Client: How does a small protein cover a site where aromatic rings, which favor burial, lie among charged groups that need water or polar partners? The target is an ImmA/IrrE family metallo-endopeptidase from Dermacoccus.

Target sequence: MTVADLVLLAESMGVFVRWAPAASMDELAVYQHATRTIWLRDGRADMPTRCSLAHELGHAHYRHEPHGDYRAQERSADEWAARLLISEDEYRSAERLVGHEVGALARELDVTHRLVIAWRRCHKAA

Starting minibinder: MKIRLDLNDREFKDVDDIVEYVYEYLLENGVDLDDALDFAFYIYVYHKKNGKLSDEDYEKIEKLIEALI

In silico complex, binder last:
Amino acid sequence: MTVADLVLLAESMGVFVRWAPAASMDELAVYQHATRTIWLRDGRADMPTRCSLAHELGHAHYRHEPHGDYRAQERSADEWAARLLISEDEYRSAERLVGHEVGALARELDVTHRLVIAWRRCHKAA
Amino acid sequence: MKIRLDLNDREFKDVDDIVEYVYEYLLENGVDLDDALDFAFYIYVYHKKNGKLSDEDYEKIEKLIEALI
């Protein structure tokens, strides 16, 4: 999925996606629940932007509030983003090509290490 | 002297309550959506930078709101 595809998904969820000047924020992205808006830091590379946007959409999907359980919210948002950006077929194909190392998989799948780890967490063998 | 909005007299739990109140106020007073969203983000950034808002901070915010409506 591209950044443009994720913006369309956000619109379908009733979520605004807006760009902020790089000087106005330190984070790559932030979800502001009061307005259901995701703010993306301008001037960043495609992969970090795409992964950060997918993570914030996870917060929007679960309607996370800023005073909730931070660790559980972050975990759920990462797992949601991982499921969105990495299909099971894509993951299995990457494993066959480059092996099981998180760094190698992250490079092959063009996602962060964190999302590879999150994908594994929610796809543990039953 | 404030004539429309007295943020100082309100008991906000946190910055998100302030943002929600101000955002809804701006929309109710006919402020364009883009401007209202930009201002909601401005409050978030301001609070993150400065911490708890003083009476002077609220006065500044109220003046900016008056300029928008």

Consultant: It has to match both shape and polarity. Every structure and binding effect discussed here is a computed prediction, with no measurement behind it.

Client: Does mutating the binder's Asp16 to Met, Asp34 to Glu and Leu37 to Phe weaken or strengthen binding?

Consultant: It greatly weakens predicted binding, so the start remains the running best. Originally, Asp16 in helix 1 touches target Pro66. In helix 2, Asp34 forms a salt bridge with target Arg18, and Leu37 lies against target Phe16, Arg18 and Thr35. A ring might crowd that spot, but the mutant cannot be placed reliably.

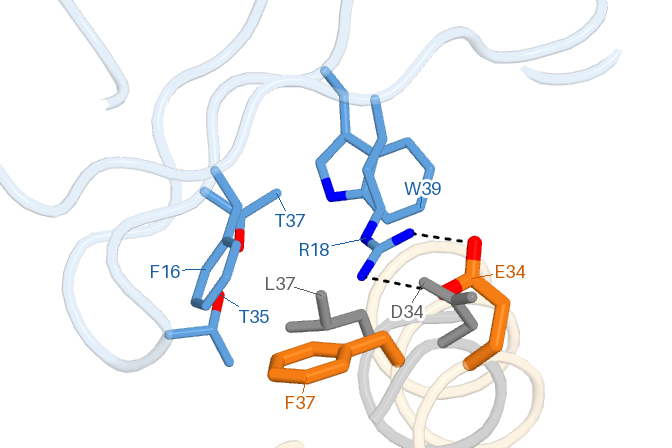
Leu37 to Phe and Asp34 to Glu appear near target Phe16 and Arg18, with old side chains gray, new ones orange and target residues blue. Only one of the repeated predictions is pictured each time, with dashes for its possible hydrogen bonds; the text goes by what most predictions agree on, which may be fewer bonds.

Client: Is binding lost with Lys13 to Arg and Leu37 to Gln?

Consultant: No, a gain is predicted, and both carry forward. Arg13, in a binder loop, reaches target His67, whereas lysine has no steady partner. Gln37 keeps leucine's contact with target Phe16 and hydrogen-bonds to target Arg18, so an amide may suit this partly polar patch. Binder Glu20 also replaces Val19 against target Ala34.

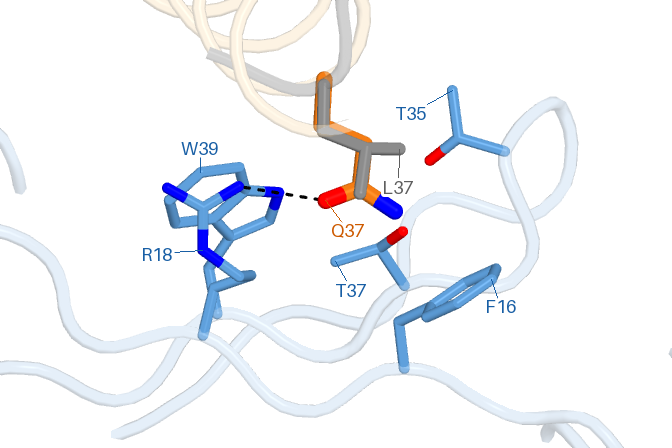
Leu37 to Gln is shown beside target Phe16, Arg18 and Thr35.

Client: Would a mutant with Gln37 to His and Ala40 to Gly outcompete the running best?

Consultant: No, it would be expected to lose badly. It replaces the amide that bonds to target Arg18, and glycine may loosen helix 2 where Ala40's backbone bonds to target Gln32. Without a trustworthy model of the complex, these remain guesses.

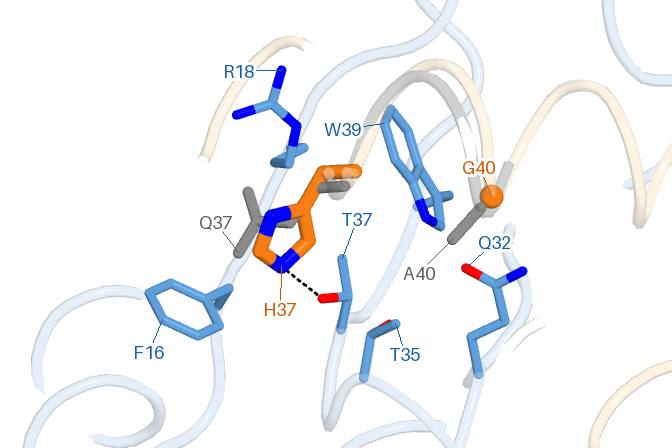
Gln37 to His and Ala40 to Gly are shown with target Phe16, Arg18 and Gln32.

Client: In which direction do Glu20 to Gln, Asp38 to Glu and Ala40 to Tyr push binding?

Consultant: Sharply downward, the prediction says. In the running best, Glu20 touches target Ala34 and Asp38 pairs with target Arg18. Ala40's backbone sits against target Gln32, perhaps leaving no room for tyrosine, but the mutant's placement is too uncertain to assign blame.

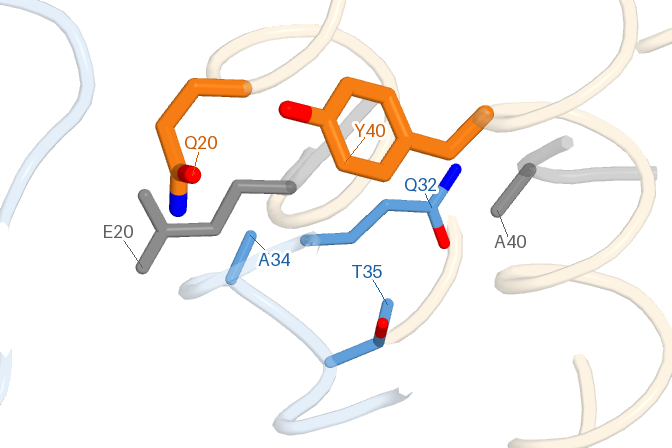
Ala40 to Tyr and Glu20 to Gln appear near target Gln32, Ala34 and Thr35.

Client: Do Glu20 to Lys and Asp35 to Ser weaken or strengthen binding?

Consultant: They strengthen it in the model, and both are kept. Lys20 in helix 1 rests on target Ala34 as glutamate does, while binder position 35 has no steady partner either way. The binder becomes less negative, but the contacts don't explain the gain.

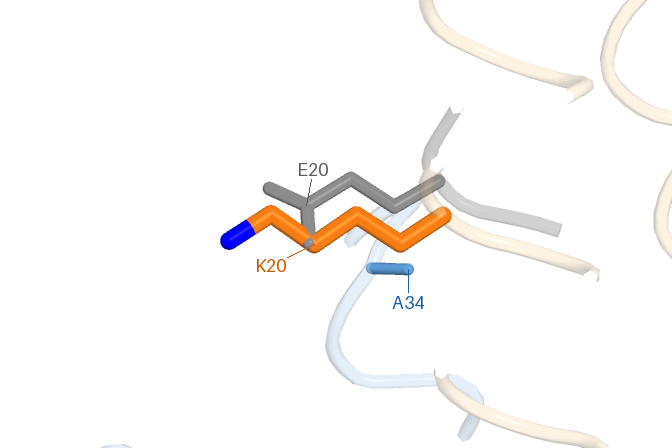
Glu20 to Lys is shown beside target Ala34.

Client: Is binding lost with Val19 to Ile, Phe39 to Leu and Val45 to Leu?

Consultant: No, predicted binding improves, making this the running best. Leu45 in helix 2 settles against target Ser24, which the shorter valine only grazes, and binder Lys48 gains packing against target Glu27. Binder position 19 still only brushes the target, and 39 has no steady contact. A closer fit may help, though no mutation is isolated.

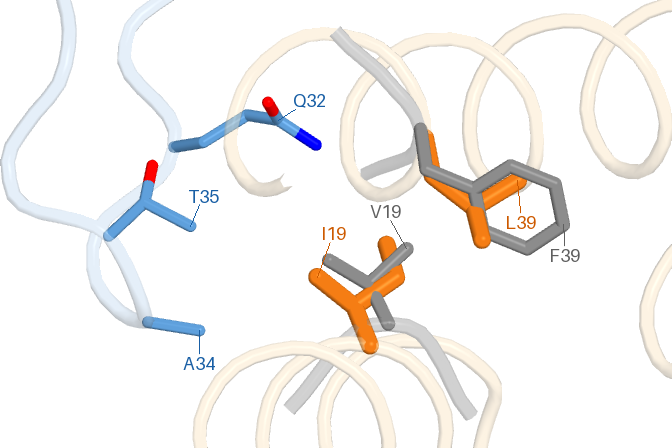
Val19 to Ile and Phe39 to Leu are shown with target Gln32, Ala34 and Thr35.

Client: Would Asp14 to Trp with Gln37 to Asn outcompete the running best?

Consultant: No, it would plausibly lose, going by the prediction. Trp14 in the loop still touches target His67 but gives up aspartate's hydrogen bond. The shorter Asn37 touches target Arg18, yet its hydrogen bond shifts from there to target Thr37. Either lost bond could matter.

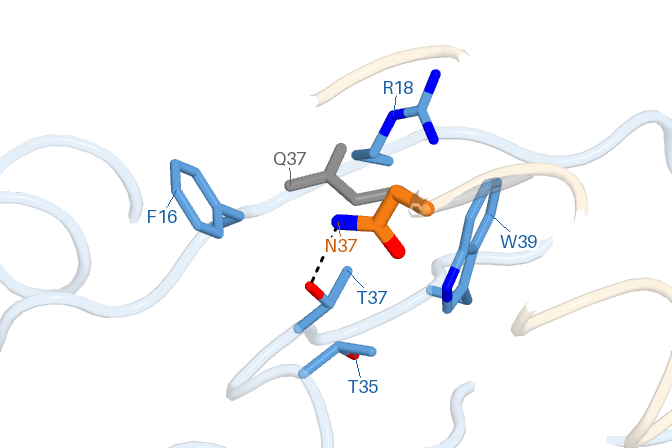
Gln37 to Asn appears near target Arg18 and Thr37.

Client: In which direction do Asp34 to Glu and Leu45 to Val push binding?

Consultant: Nowhere; computed binding stays put, and neither is kept. Glu34 loses the salt bridge to target Arg18, suggesting that this pairing is dispensable. Val45 now reaches target Ser24, as does binder Phe41, so that contact doesn't require leucine.

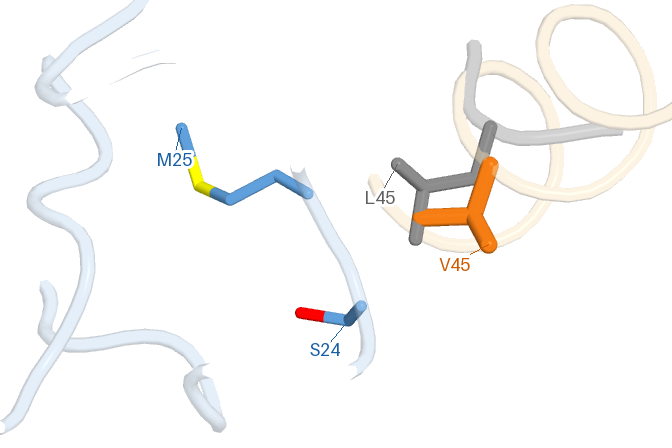
Leu45 to Val is shown beside target Ser24 and Met25.

Client: Do Asp38 to Val, Ala40 to Glu and Phe41 to Val weaken or strengthen binding?

Consultant: They are predicted to weaken it severely. Helix 2 loses an acid that pairs with target Arg18 and a ring that covers target Ala20 and Trp39, while gaining a charge near target Gln32. Valine also favors helices poorly. No dependable bound arrangement emerges to distinguish these possible causes.

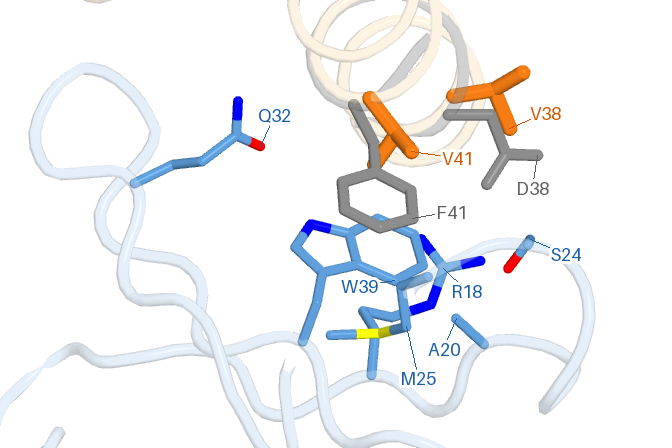
Phe41 to Val and Asp38 to Val, overlaid on the earlier design's pose, appear near target Arg18, Ala20 and Trp39.

Client: Is binding lost with Asp16 to Phe and Phe41 to Leu?

Consultant: Yes, modelled binding declines. Binder position 16 still touches target Pro66. Leu41 retains target Trp39 but no longer reaches target Ala20, suggesting that a broad ring spans this surface better. New contacts elsewhere on helix 2 apparently don't compensate.

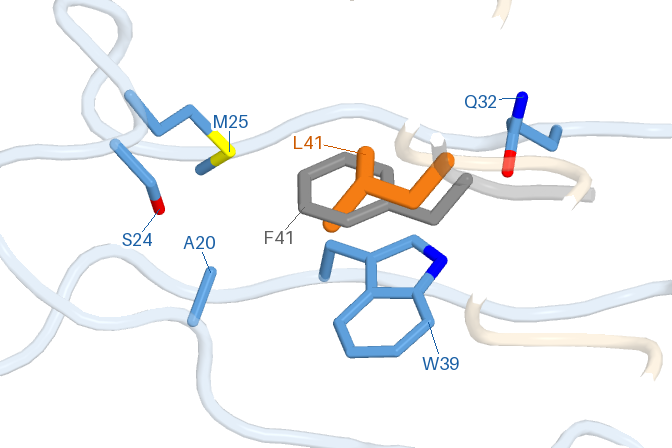
Phe41 to Leu is shown with target Ala20 and Trp39.

Client: Would Leu33 to Arg with Asp38 to Lys outcompete the running best?

Consultant: No, it is predicted to lose. Arg33 lies on target Phe16 as leucine does, but Lys38 puts a positive charge beside target Arg18 in place of a salt bridge. Repulsion is the likeliest explanation, though Arg33 may contribute.

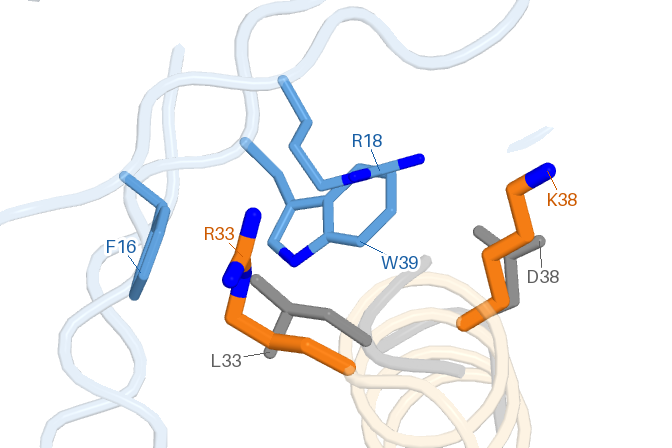
Asp38 to Lys and Leu33 to Arg appear beside target Phe16 and Arg18.

Client: In which direction do Asp16 to Ile and Asp38 to Glu push binding?

Consultant: Far downward, in the model. Yet Ile16 still touches target Pro66, and Glu38 keeps the salt bridge to target Arg18. Elsewhere, binder Asp14 loses its hydrogen bond to target His67, and binder Lys20 leaves target Ala34. The longer acid or the branched isoleucine may shift how the binder sits.

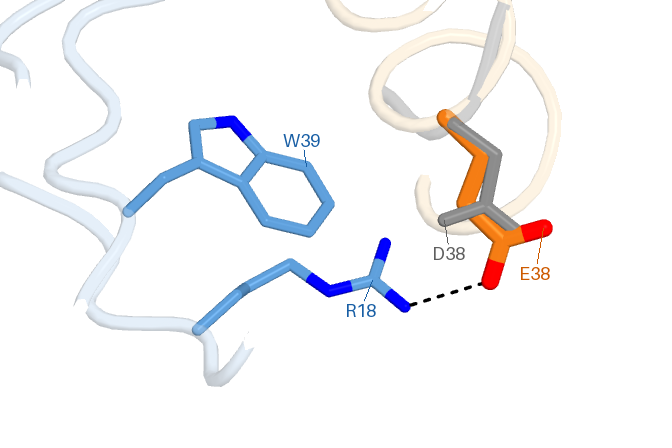
Asp38 to Glu is shown near target Arg18 and Trp39.

Client: Do Leu33 to Ile and Ala40 to Gly weaken or strengthen binding?

Consultant: Neither; predicted binding is steady, and the running best stands. Ile33 maintains the contact with target Phe16, and Gly40 keeps the backbone bond to target Gln32, which needs no side chain. Glycine's tolerance here casts suspicion on His37 in the earlier pairing, although the background differs.

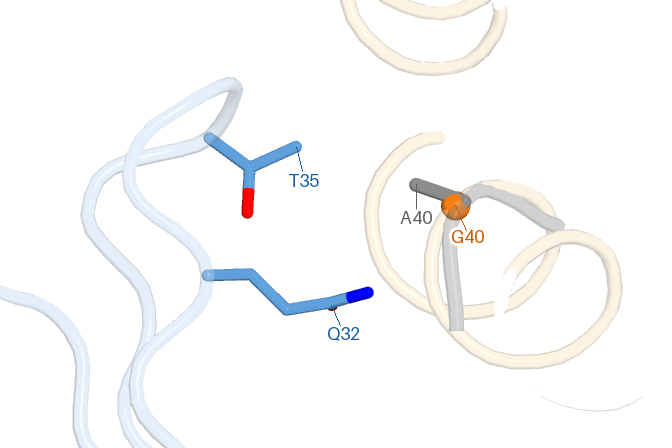
Ala40 to Gly appears beside target Gln32 and Thr35.

Client: Is binding lost with Ile3 to Val, Asp6 to Asn and Asp32 to Glu?

Consultant: No, it is expected to be preserved, though none is adopted. These binder loop positions have no steady target contact before or after, which fits the lack of effect.

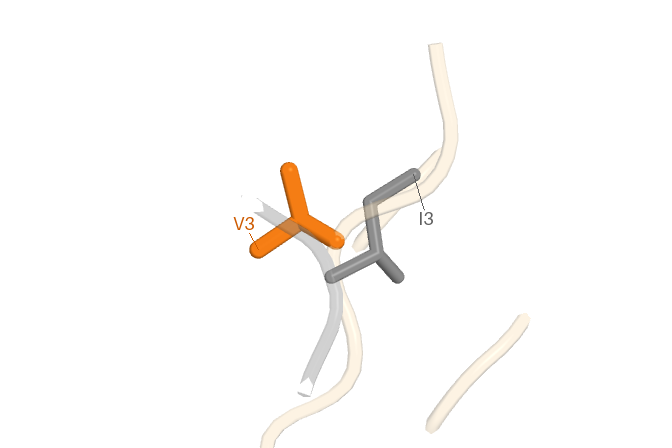
Ile3 to Val is shown, with no target residue near enough to draw.

Client: Would Asn29 to Gln, Leu33 to Ile and Asp34 to Glu together outcompete the running best?

Consultant: Yes, the prediction says they would, and all three carry forward. Position 29 in helix 1 has no steady partner either way. Ile33 stays on target Phe16, Glu34 trades its salt bridge for packing against target Arg18, and binder Gln37 regains target Phe16. Ile33 and Glu34 each appear in an earlier neutral mutant, so the gain may lie in the combination or in Gln29.

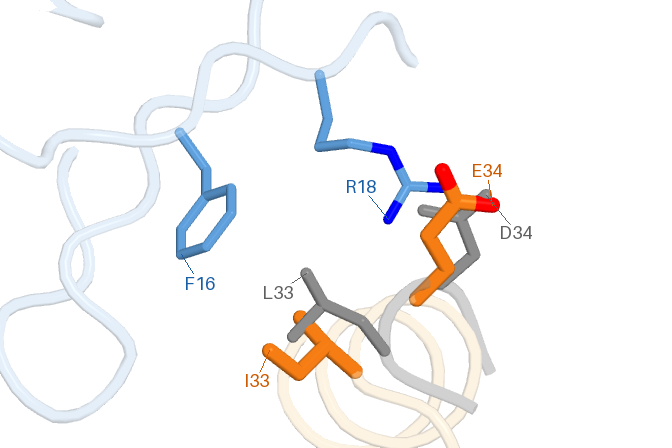
Asp34 to Glu and Leu33 to Ile are shown with target Phe16 and Arg18.

Client: In which direction do Arg13 to Gln, Asp14 to Ser and Tyr44 to Phe push binding?

Consultant: Downward, as computed. Gln13 lets go of target His67, and Ser14 only skims it, without aspartate's hydrogen bond. Phe44 in helix 2 still covers target Val30 but lacks the hydroxyl that bonds to target Glu27. Binder Lys20 also leaves target Ala34. Any of these losses could contribute.

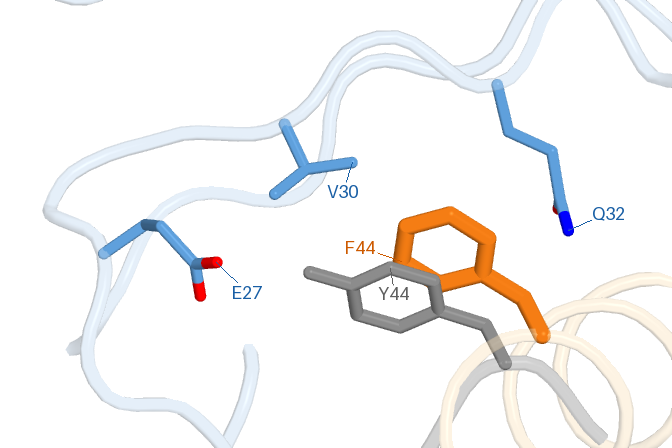
Tyr44 to Phe appears near target Glu27 and Val30.

Client: Which design is best overall?

Consultant: The one that adds Gln29, Ile33 and Glu34 to the earlier Arg13, Ile19, Lys20, Ser35, Gln37, Leu39 and Leu45. It is predicted to bind far better than the start, with a confidently modelled interface.

Final sequence: MKIRLDLNDREFRDVDDIIKYVYEYLLEQGVDIESAQDLAFYIYLYHKKNGKLSDEDYEKIEKLIEALI

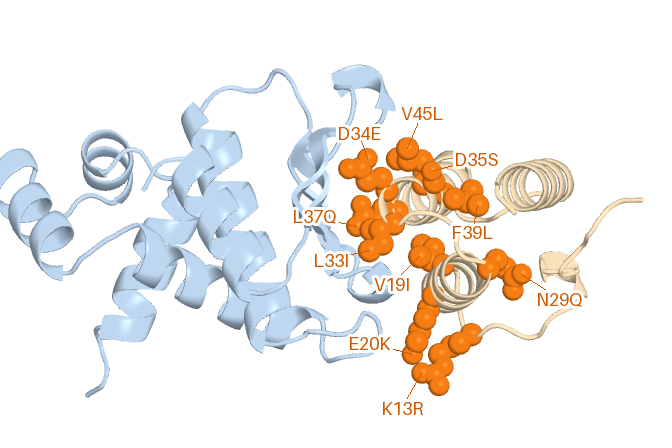
The whole final complex shows the target in pale blue and the binder in pale orange, with side chains that differ from the start as orange spheres.

Client: So what does this target want from a binder?

Consultant: The predictions favor a helix that matches its mixed chemistry. Around target Phe16 and Arg18, that means an aliphatic residue at binder position 33, glutamine at 37 and aspartate at 38, with either acid tolerated at 34. Further along, they favor a small residue at 40 beside target Gln32, phenylalanine at 41 across target Ala20 and Trp39, leucine or valine at 45 against target Ser24, and Tyr44 and Lys48 as partners for target Glu27.

Outside that helix, the favored binder holds target His67 with Arg13 and Asp14, target Pro66 with Asp16, and target Ala34 with Lys20 and Tyr23. The predictions argue against a positive charge at binder position 38, bulk at 40, loss of the ring at 41, hydrophobic replacements at 16, and giving up the hydrogen bonds to target His67 and Glu27, though each warning rests on mutants with several changes.